# Shaping an antibody against an SH2 domain-containing protein

One target arginine stands out at this site: in the starting antibody Fv, a phenylalanine lies against it and glutamates pair with its charge. The target is an SH2 domain-containing protein. All structures and outcomes described here are computed predictions, and none comes from an experiment.

Target sequence: MSSARFDSSDRSAWYMGPVSRQEAQTRLQGQRHGMFLVRDSSTCPGDYVLSVSENSRVSHYIINSLPNRRFKIGDQEFDHLPALLEFYKIHYLDTTTLIEPAPRYARALPDRGGRSRTGSVQECLYRGVGRA

Starting Fv: VH: EVQLVQSGAEVKKPGSSVKVSCKASGYIFEDGFMHWVRQAPGQGLEWIGEIDPEFGITKYNQKFKDRATLTVDKSTSTAYMELSSLRSEDTAVYYCAREPDGTISKALDVWGQGTLVTVSS VL: DIQMTQSPSSVSASVGDRVTITCKASQSVGNNLAWYQQKPGKSPKLLIYKANKLASGVPSRFSDSGSGTDFTLTISSLQPEDFATYFCQQAFSGIWTFGGGTKVEIK

Here is the predicted structure of the unmutated complex.
């Protein structure tokens, strides 16, 4: 049974666009377990990142775009982002499911310009749960 | 190859502090969490805490939160654990250990060689 | 905190034996369980993570079964290099806890 309190078909509730990793960290740090947002990857154009508050951490999971508008996160493939979110309403990422999206009201912070080694163009097809 | 190399053994008096270093190599230091775990002689493993090297955010085992301090120096890829107000029961091997970014999360895939800290009067 | 109870505390076995070690969590950890091997004077080595995934380079004779609260590490045919102490670990709560360890000794 899902504890989720969001509608995956309402993209504006959970998709935050070009919010940086630093801003996602700031918005989610210290928030309730299972609070999340979806953002653009700053290092892999066309990819997304699922950022999730879990157990006083913020986890960042790369969502790779695949051919035919499909998506991959870890070992899972999905036909579209709402299907990905629906799956994680009832399946654990690491220690949480997706429960509620982060509020949209925070001002964007300046991007700090950091780059993960997993963020190179060739490595944008990242194959697992990890930092973005 | 991923490696964690720790500072050498320490002998300390009760009431003093110790600071153990852990130099990381073979991966991007910010791409994982650094953990500290201790093991008293003949005993099991005890988690002290973790630090996110990217943001400096720490979390501690409640038992240690008033005495342990975890820090990093990103410029040298080095993590530090300081334990204050030492007692004889703090005699243990202290390990740093990496929680990697990616598919192996919530587990410690690379461990330092350990640092014996002996607290004796 | 989630308590991790291992049993037995030790087991005597011969090369070729099937060895099982249990780990019980005081509340559900889902599949968020890892196993470590430690030989005397050495650091722990990760064997299994997320309950049933072998770490790189770990032989297939090591396996885990279970989920939630009850987990079992199995060594299907004990080899000389497998005499060691084994620890389970959870981090599901965000506070990391280890089992008390199980020493596997030569009979």
């Amino acid at each position: 049974m899902s504890s989720a309190r969001f509608d995956s078909s309402d993209r504006s509730a959970w998709y935050m666009g070009p919010v940086s990793r630093q801003e996602a960290q700031t918005r989610l740090q210290g928030q309730r377990h299972g609070m999340f947002l979806v953002r653009d990857s700053s290092t892999c154009p066309g990819d997304y990142v699922l950022s999730v508050s879990e157990n006083s951490r913020v986890s960042h999971y790369i969502i790779n775009s695949l051919p035919n508008r499909r998506f991959k996160i870890g070992d899972q493939e999905f036909d579209h982002l709402p299907a990905l979110l629906e799956f994680y309403k009832i399946h654990y990422l690491d220690t949480t499911t997706l429960i509620e999206p982060a509020p949209r009201y925070a001002r964007a912070l300046p991007d700090r310009g950091g780059r993960s080694r997993t963020g190179s163009v060739q490595e944008c097809l990242y194959r697992g749960v990890g930092r973005a | 190859e991923v490696q964690l190399v720790q500072s050498g053994a320490e002998v300390k008096k009760p009431g003093s502090s110790v600071k153990v270093s852990c130099k990381a190599s073979g991966y991007i230091f910010e791409d994982g969490f650094m953990h500290w775990v201790r093991q008293a002689p003949g005993q099991g493993l005890e988690w002290i805490g973790e630090i996110d090297p990217e943001f400096g955010i720490t979390k501690y085992n409640q038992k240690f939160k008033d005495r342990a301090t975890l820090t990093v120096d990103k410029s040298t890829s080095t993590a530090y654990m300081e334990l204050s107000s030492l007692r004889s029961e703090d005699t243990a091997v202290y390990y740093c250990a990496r929680e990697p970014d990616g598919t192996i999360s919530k587990a410690l895939d690379v461990w330092g060689q350990g640092t014996l800290v002996t607290v004796s009067s | 905190d989630i308590q991790m109870t291992q049993s037995p505390s030790s087991v005597s076995a011969s090369v070729g034996d099937r060895v099982t070690i249990t780990c019980k969590a005081s509340q559900s950890v889902g599949n968020n369980l890892a196993w470590y091997q430690q030989k005397p004077g050495k650091s722990p080595k990760l064997l299994i993570y997320k309950a049933n995934k072998l770490a790189s380079g770990v032989p297939s004779r090591f396996s885990d079964s279970g989920s939630g609260t009850d987990f079992t590490l199995t060594i299907s045919s004990l080899q000389p290099e497998d005499f060691a102490t084994y620890f389970c670990q959870q981090a599901f709560s965000g506070i990391w806890t280890f089992g008390g360890g199980t020493k596997v000794e030569i009979k």

Numbering runs sequentially along each chain, without an antibody numbering scheme. The arginine is target R57, met by heavy-chain F33, E50 and E99. Each mutant is compared with the baseline, the best design so far.

## 1. Light-chain F92G

In CDR-L3, F92 rests against target Y92 and T95, and its backbone hydrogen-bonds to target N55. The glycine mutant ranks far worse and is dropped. It cannot be placed reliably on the target, which suggests that the ring helps anchor the complex.

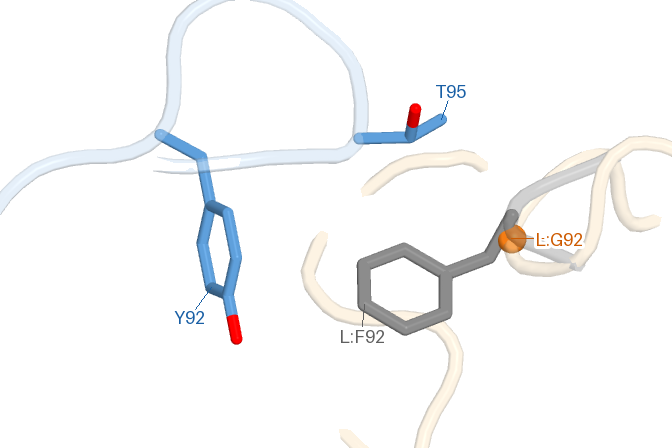
Light-chain F92G laid onto the baseline pose by target Y92 and T95, with the old side chain gray, the new orange and target residues blue. Only one of the repeated predictions is pictured each time, with dashes for its possible hydrogen bonds; a bond that most other predictions lack is treated as absent in the text.

## 2. Heavy-chain D31Y

D31, in CDR-H1, only grazes target R117. Tyrosine ranks better and enters the baseline. It merely brushes target E123, but the pose shifts: light-chain K50 hydrogen-bonds to the backbone of target L93, and light-chain K53 forms a salt bridge with target D75. Heavy-chain K59 also moves clear of the like charge on target R57. The benefit may therefore be indirect.

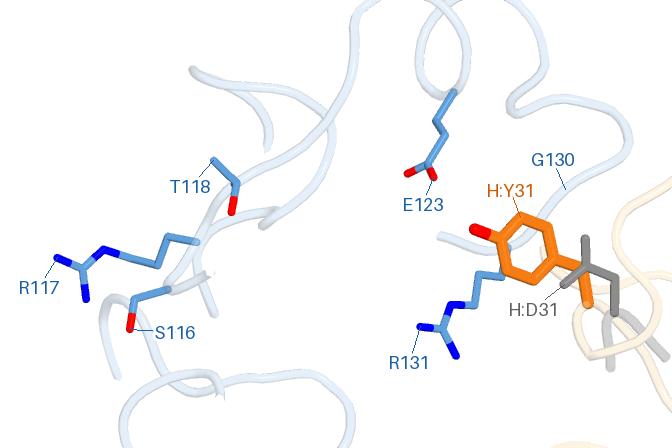
Heavy-chain D31Y with target R117, E123, G130 and R131.

## 3. Heavy-chain K106V

In CDR-H3, K106 lies against target D94 and T95, close to the positive target R57. Valine ranks about the same, so lysine stays. The valine touches only D94; relief from repulsion may offset the lost packing.

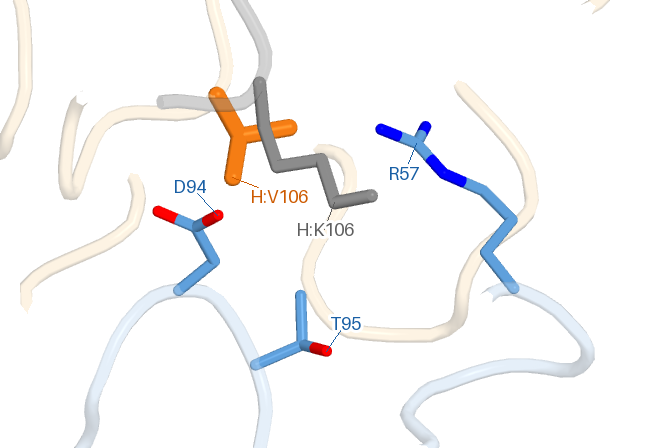
Heavy-chain K106V with target R57, D94 and T95.

## 4. Heavy-chain Y31W

The baseline's Y31 makes glancing contact with target E123. Tryptophan is predicted to weaken binding, and tyrosine is kept. The larger ring settles against target R127 in a shifted pose. Light-chain K50 loses its bond to target L93 and heavy-chain K59 returns toward target R57, a partial reversal that probably explains the decline.

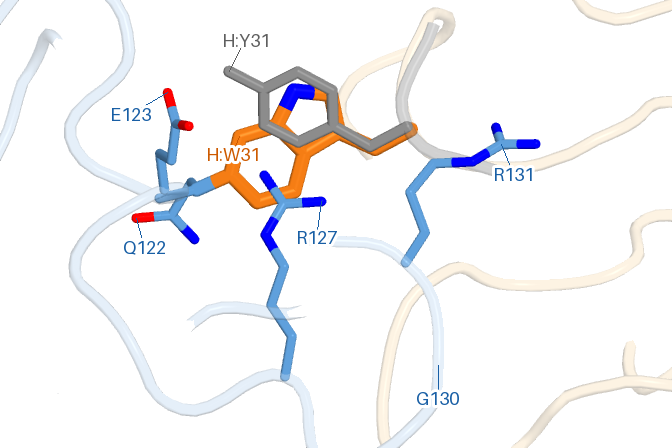
Heavy-chain Y31W with target Q122, E123 and R127.

## 5. Light-chain F92L

F92 contacts target Y92 and T95 and bonds through its backbone to target N55. With leucine the design ranks far worse, leaving the baseline unchanged. The N55 bond and T95 contact survive, but the Y92 contact goes, and the shifted pose loses the light-chain links to target L93 and D75. Hydrophobicity alone seems insufficient without the ring's reach.

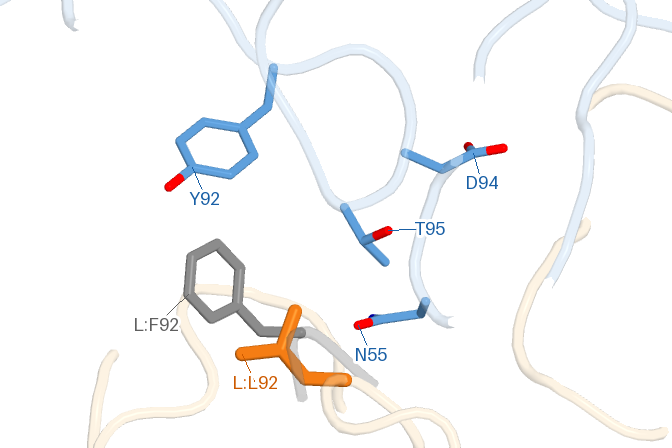
Light-chain F92L with target N55, Y92, D94 and T95.

## 6. Light-chain G94H

G94, in CDR-L3, scarcely reaches target N55. Histidine is predicted to weaken binding greatly and is not kept. It lies against N55, while heavy-chain D101 gains a salt bridge to target R131 and heavy-chain K59 approaches the like-charged target R57. These contacts do not readily explain so large a loss.

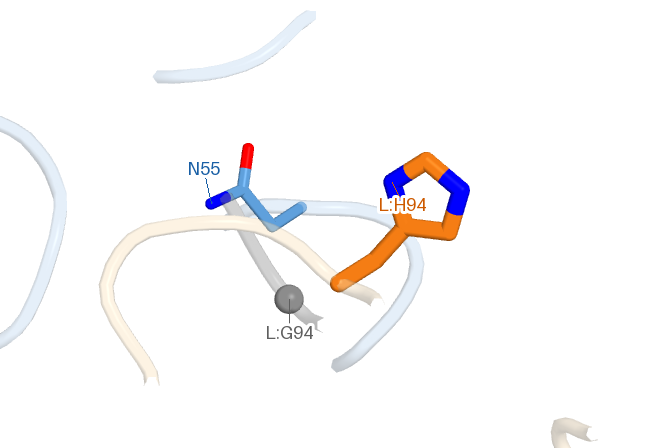
Light-chain G94H with target N55.

## 7. Light-chain G94T

Threonine replaces the same glycine at the edge of target N55. This mutant ranks far worse, so glycine remains. T94 skims target N55 and S56, and the pose moves, breaking the bonds from heavy-chain K59 to target N55 and from light-chain K50 to target L93. Since two dissimilar side chains both fare badly, the loop may need glycine's small size or backbone freedom.

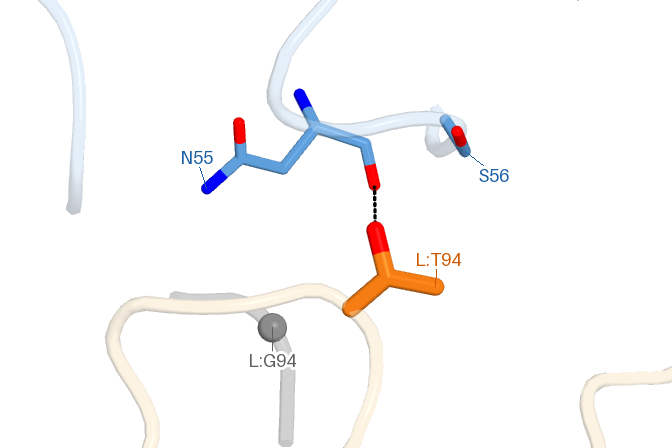
Light-chain G94T with target N55 and S56.

## 8. Light-chain N32K

In the baseline, N32 of CDR-L1 lightly touches target D94 and T95. Lysine ranks far worse and is discarded. It presses against both residues, making a salt bridge with D94 and a hydrogen bond to its backbone. However, the pose shifts, and light-chain K50 and K53 lose their links to target L93 and D75. An attractive local pairing apparently costs more elsewhere than it gains.

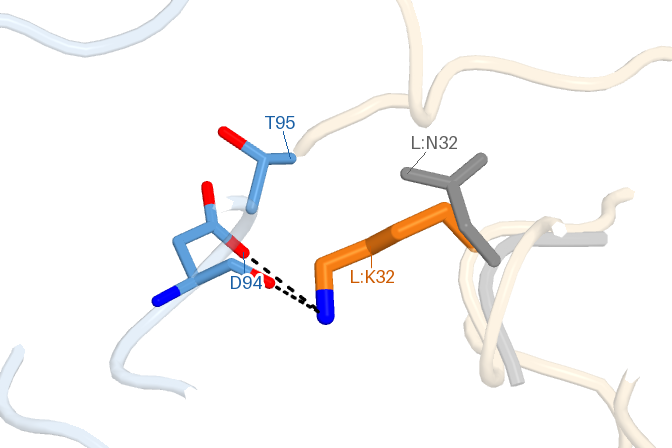
Light-chain N32K with target D94 and T95, the old binder laid onto the new pose.

## 9. Light-chain F92G

This mutation recurs on the baseline carrying heavy-chain Y31, where F92 still meets target N55, Y92 and T95. Predicted binding weakens sharply, and phenylalanine stays. Again no reliable pose emerges, so the heavy-chain gain does not appear to compensate for the missing ring.

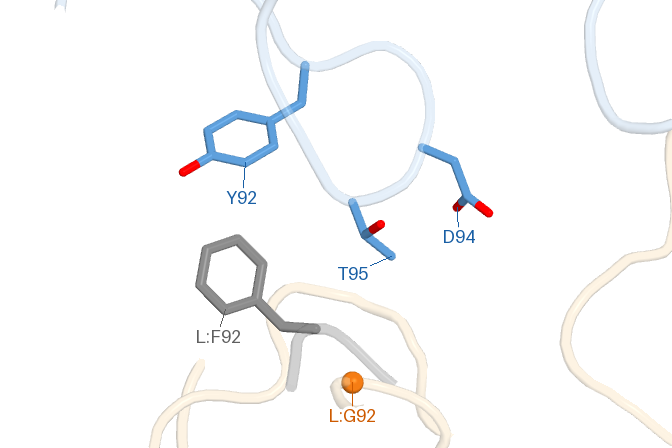
Light-chain F92G with target Y92, D94 and T95.

## 10. Heavy-chain D101T

D101, in CDR-H3, forms a salt bridge with target R21 and leans on target R131. The threonine mutant ranks better and becomes the baseline. T101 hydrogen-bonds to the backbone of target G130 through both its own backbone and its side chain. Nearby, heavy-chain E54 gains packing against target R21, and heavy-chain R98 against target V129, although the bonds to target N55 are lost. A small hydroxyl-bearing residue may suit this stretch of backbone better than a carboxylate does.

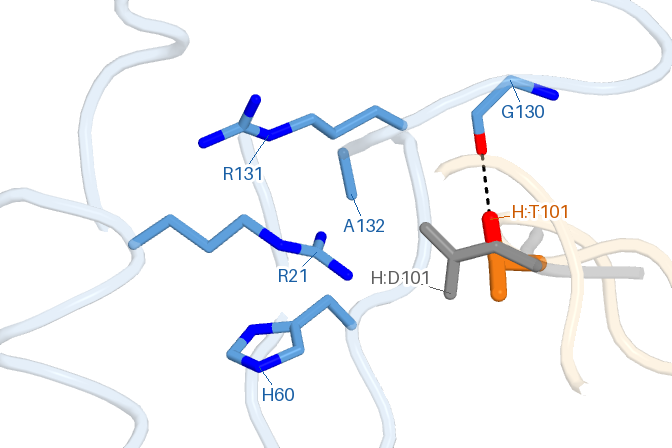
Heavy-chain D101T with target R21, G130 and R131.

## 11. Heavy-chain F33L

F33 of CDR-H1 lies against target R57. Leucine ranks far worse, and the baseline stands. It still touches R57, but heavy-chain Y31 and E54 lose their contacts with target R131. An aromatic face can attract arginine's flat, charged group, and leucine's inability to do so is a plausible cause.

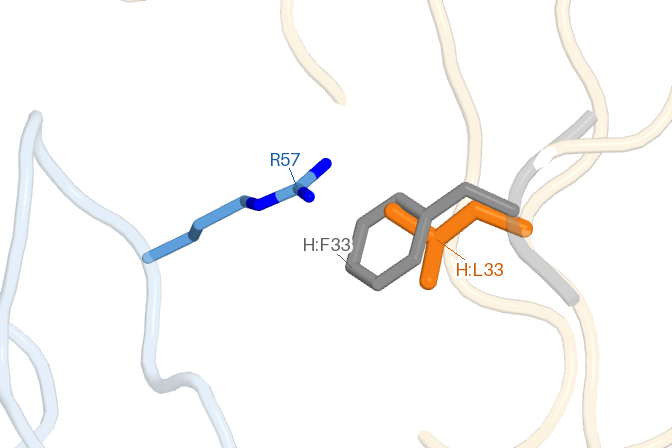
Heavy-chain F33L with target R57.

## 12. Heavy-chain P100G

In CDR-H3, P100 sits against target V129. Glycine is predicted to weaken binding greatly, so proline is retained. G100 makes no lasting target contact, and in the shifted pose heavy-chain Y31 and R98 leave the target's V129 to R131 stretch. Proline restricts the backbone while glycine frees it, so the loop may lose a useful shape.

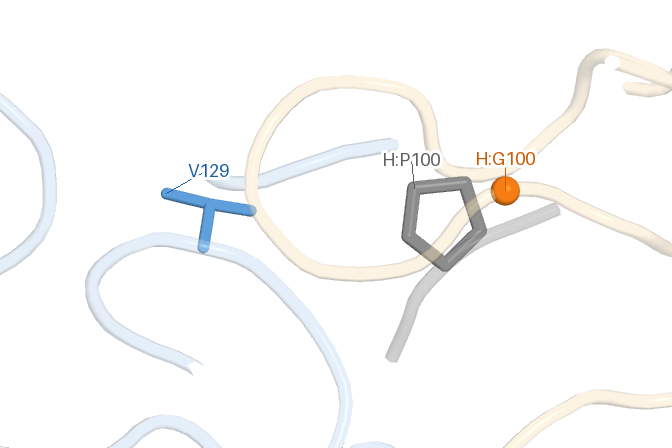
Heavy-chain P100G with target V129.

## 13. Light-chain F92G

With heavy-chain T101 in place, F92 touches target Y92 and T95 but no longer bonds to target N55. Glycine once more ranks far worse and is set aside. The complex has no dependable pose, which again points to the ring's packing as its main contribution.

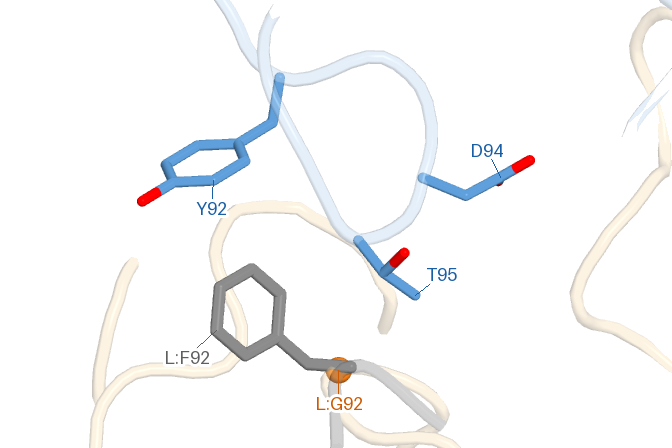
Light-chain F92G laid onto the baseline pose, with target Y92, D94 and T95.

## 14. Heavy-chain I104P

I104, in CDR-H3, nestles among target Y61, I73, Y88, L93 and D94. Proline is predicted to strengthen binding and is carried forward. It keeps the contacts with Y61, I73 and L93, and heavy-chain T103 now meets target G74, though packing against target V129 and the side-chain bond from heavy-chain T101 to target G130 are lost. Proline may stiffen the loop in a suitable shape while still covering the hydrophobic patch.

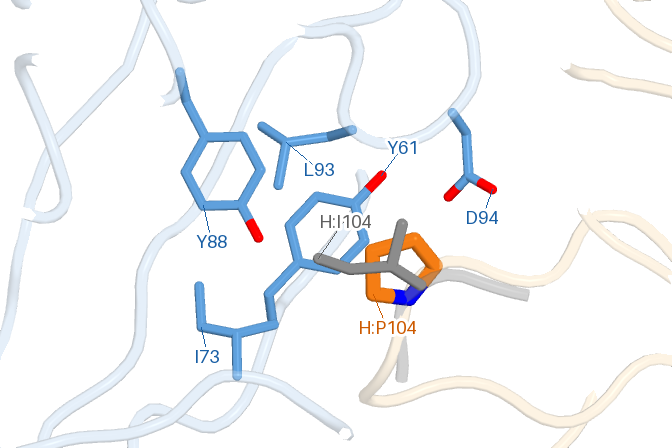
Heavy-chain I104P with target Y61, I73, Y88, L93 and D94.

## What this target wants

The best design carries heavy-chain D31Y+D101T+I104P. It ranks far better than the start, and its interface is predicted with confidence.

Final Fv: VH: EVQLVQSGAEVKKPGSSVKVSCKASGYIFEYGFMHWVRQAPGQGLEWIGEIDPEFGITKYNQKFKDRATLTVDKSTSTAYMELSSLRSEDTAVYYCAREPTGTPSKALDVWGQGTLVTVSS VL: DIQMTQSPSSVSASVGDRVTITCKASQSVGNNLAWYQQKPGKSPKLLIYKANKLASGVPSRFSDSGSGTDFTLTISSLQPEDFATYFCQQAFSGIWTFGGGTKVEIK

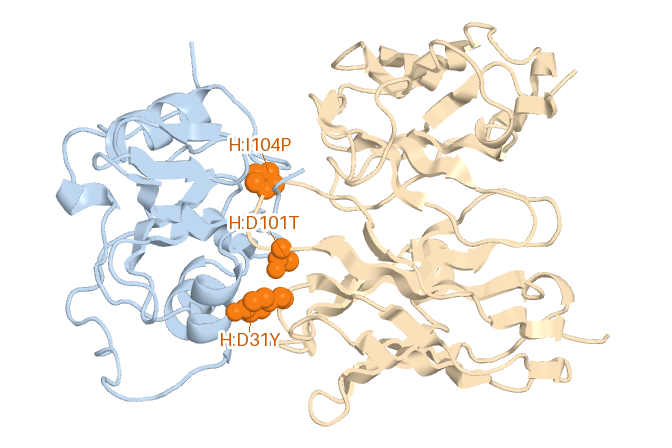
The whole final complex, with the target pale blue, the binder pale orange and side chains that differ from the start as orange spheres.

The predictions favor aromatic anchors: heavy-chain F33 against target R57, and light-chain F92 against target Y92 and T95. Acidic partners also feature, with heavy-chain E50 and E99 at target R57 and heavy-chain E54 at target R21, though no mutant tests them.

In the heavy chain, the predictions prefer tyrosine to aspartate or tryptophan at 31, threonine to aspartate at 101, and proline at both 100 and 104, the latter facing target Y61, I73 and L93. Position 106 accepts lysine or valine.

They disfavor leucine at either aromatic anchor, glycine at light-chain 92 or heavy-chain 100, histidine or threonine in place of light-chain G94, and lysine at light-chain 32, despite the salt bridge it adds.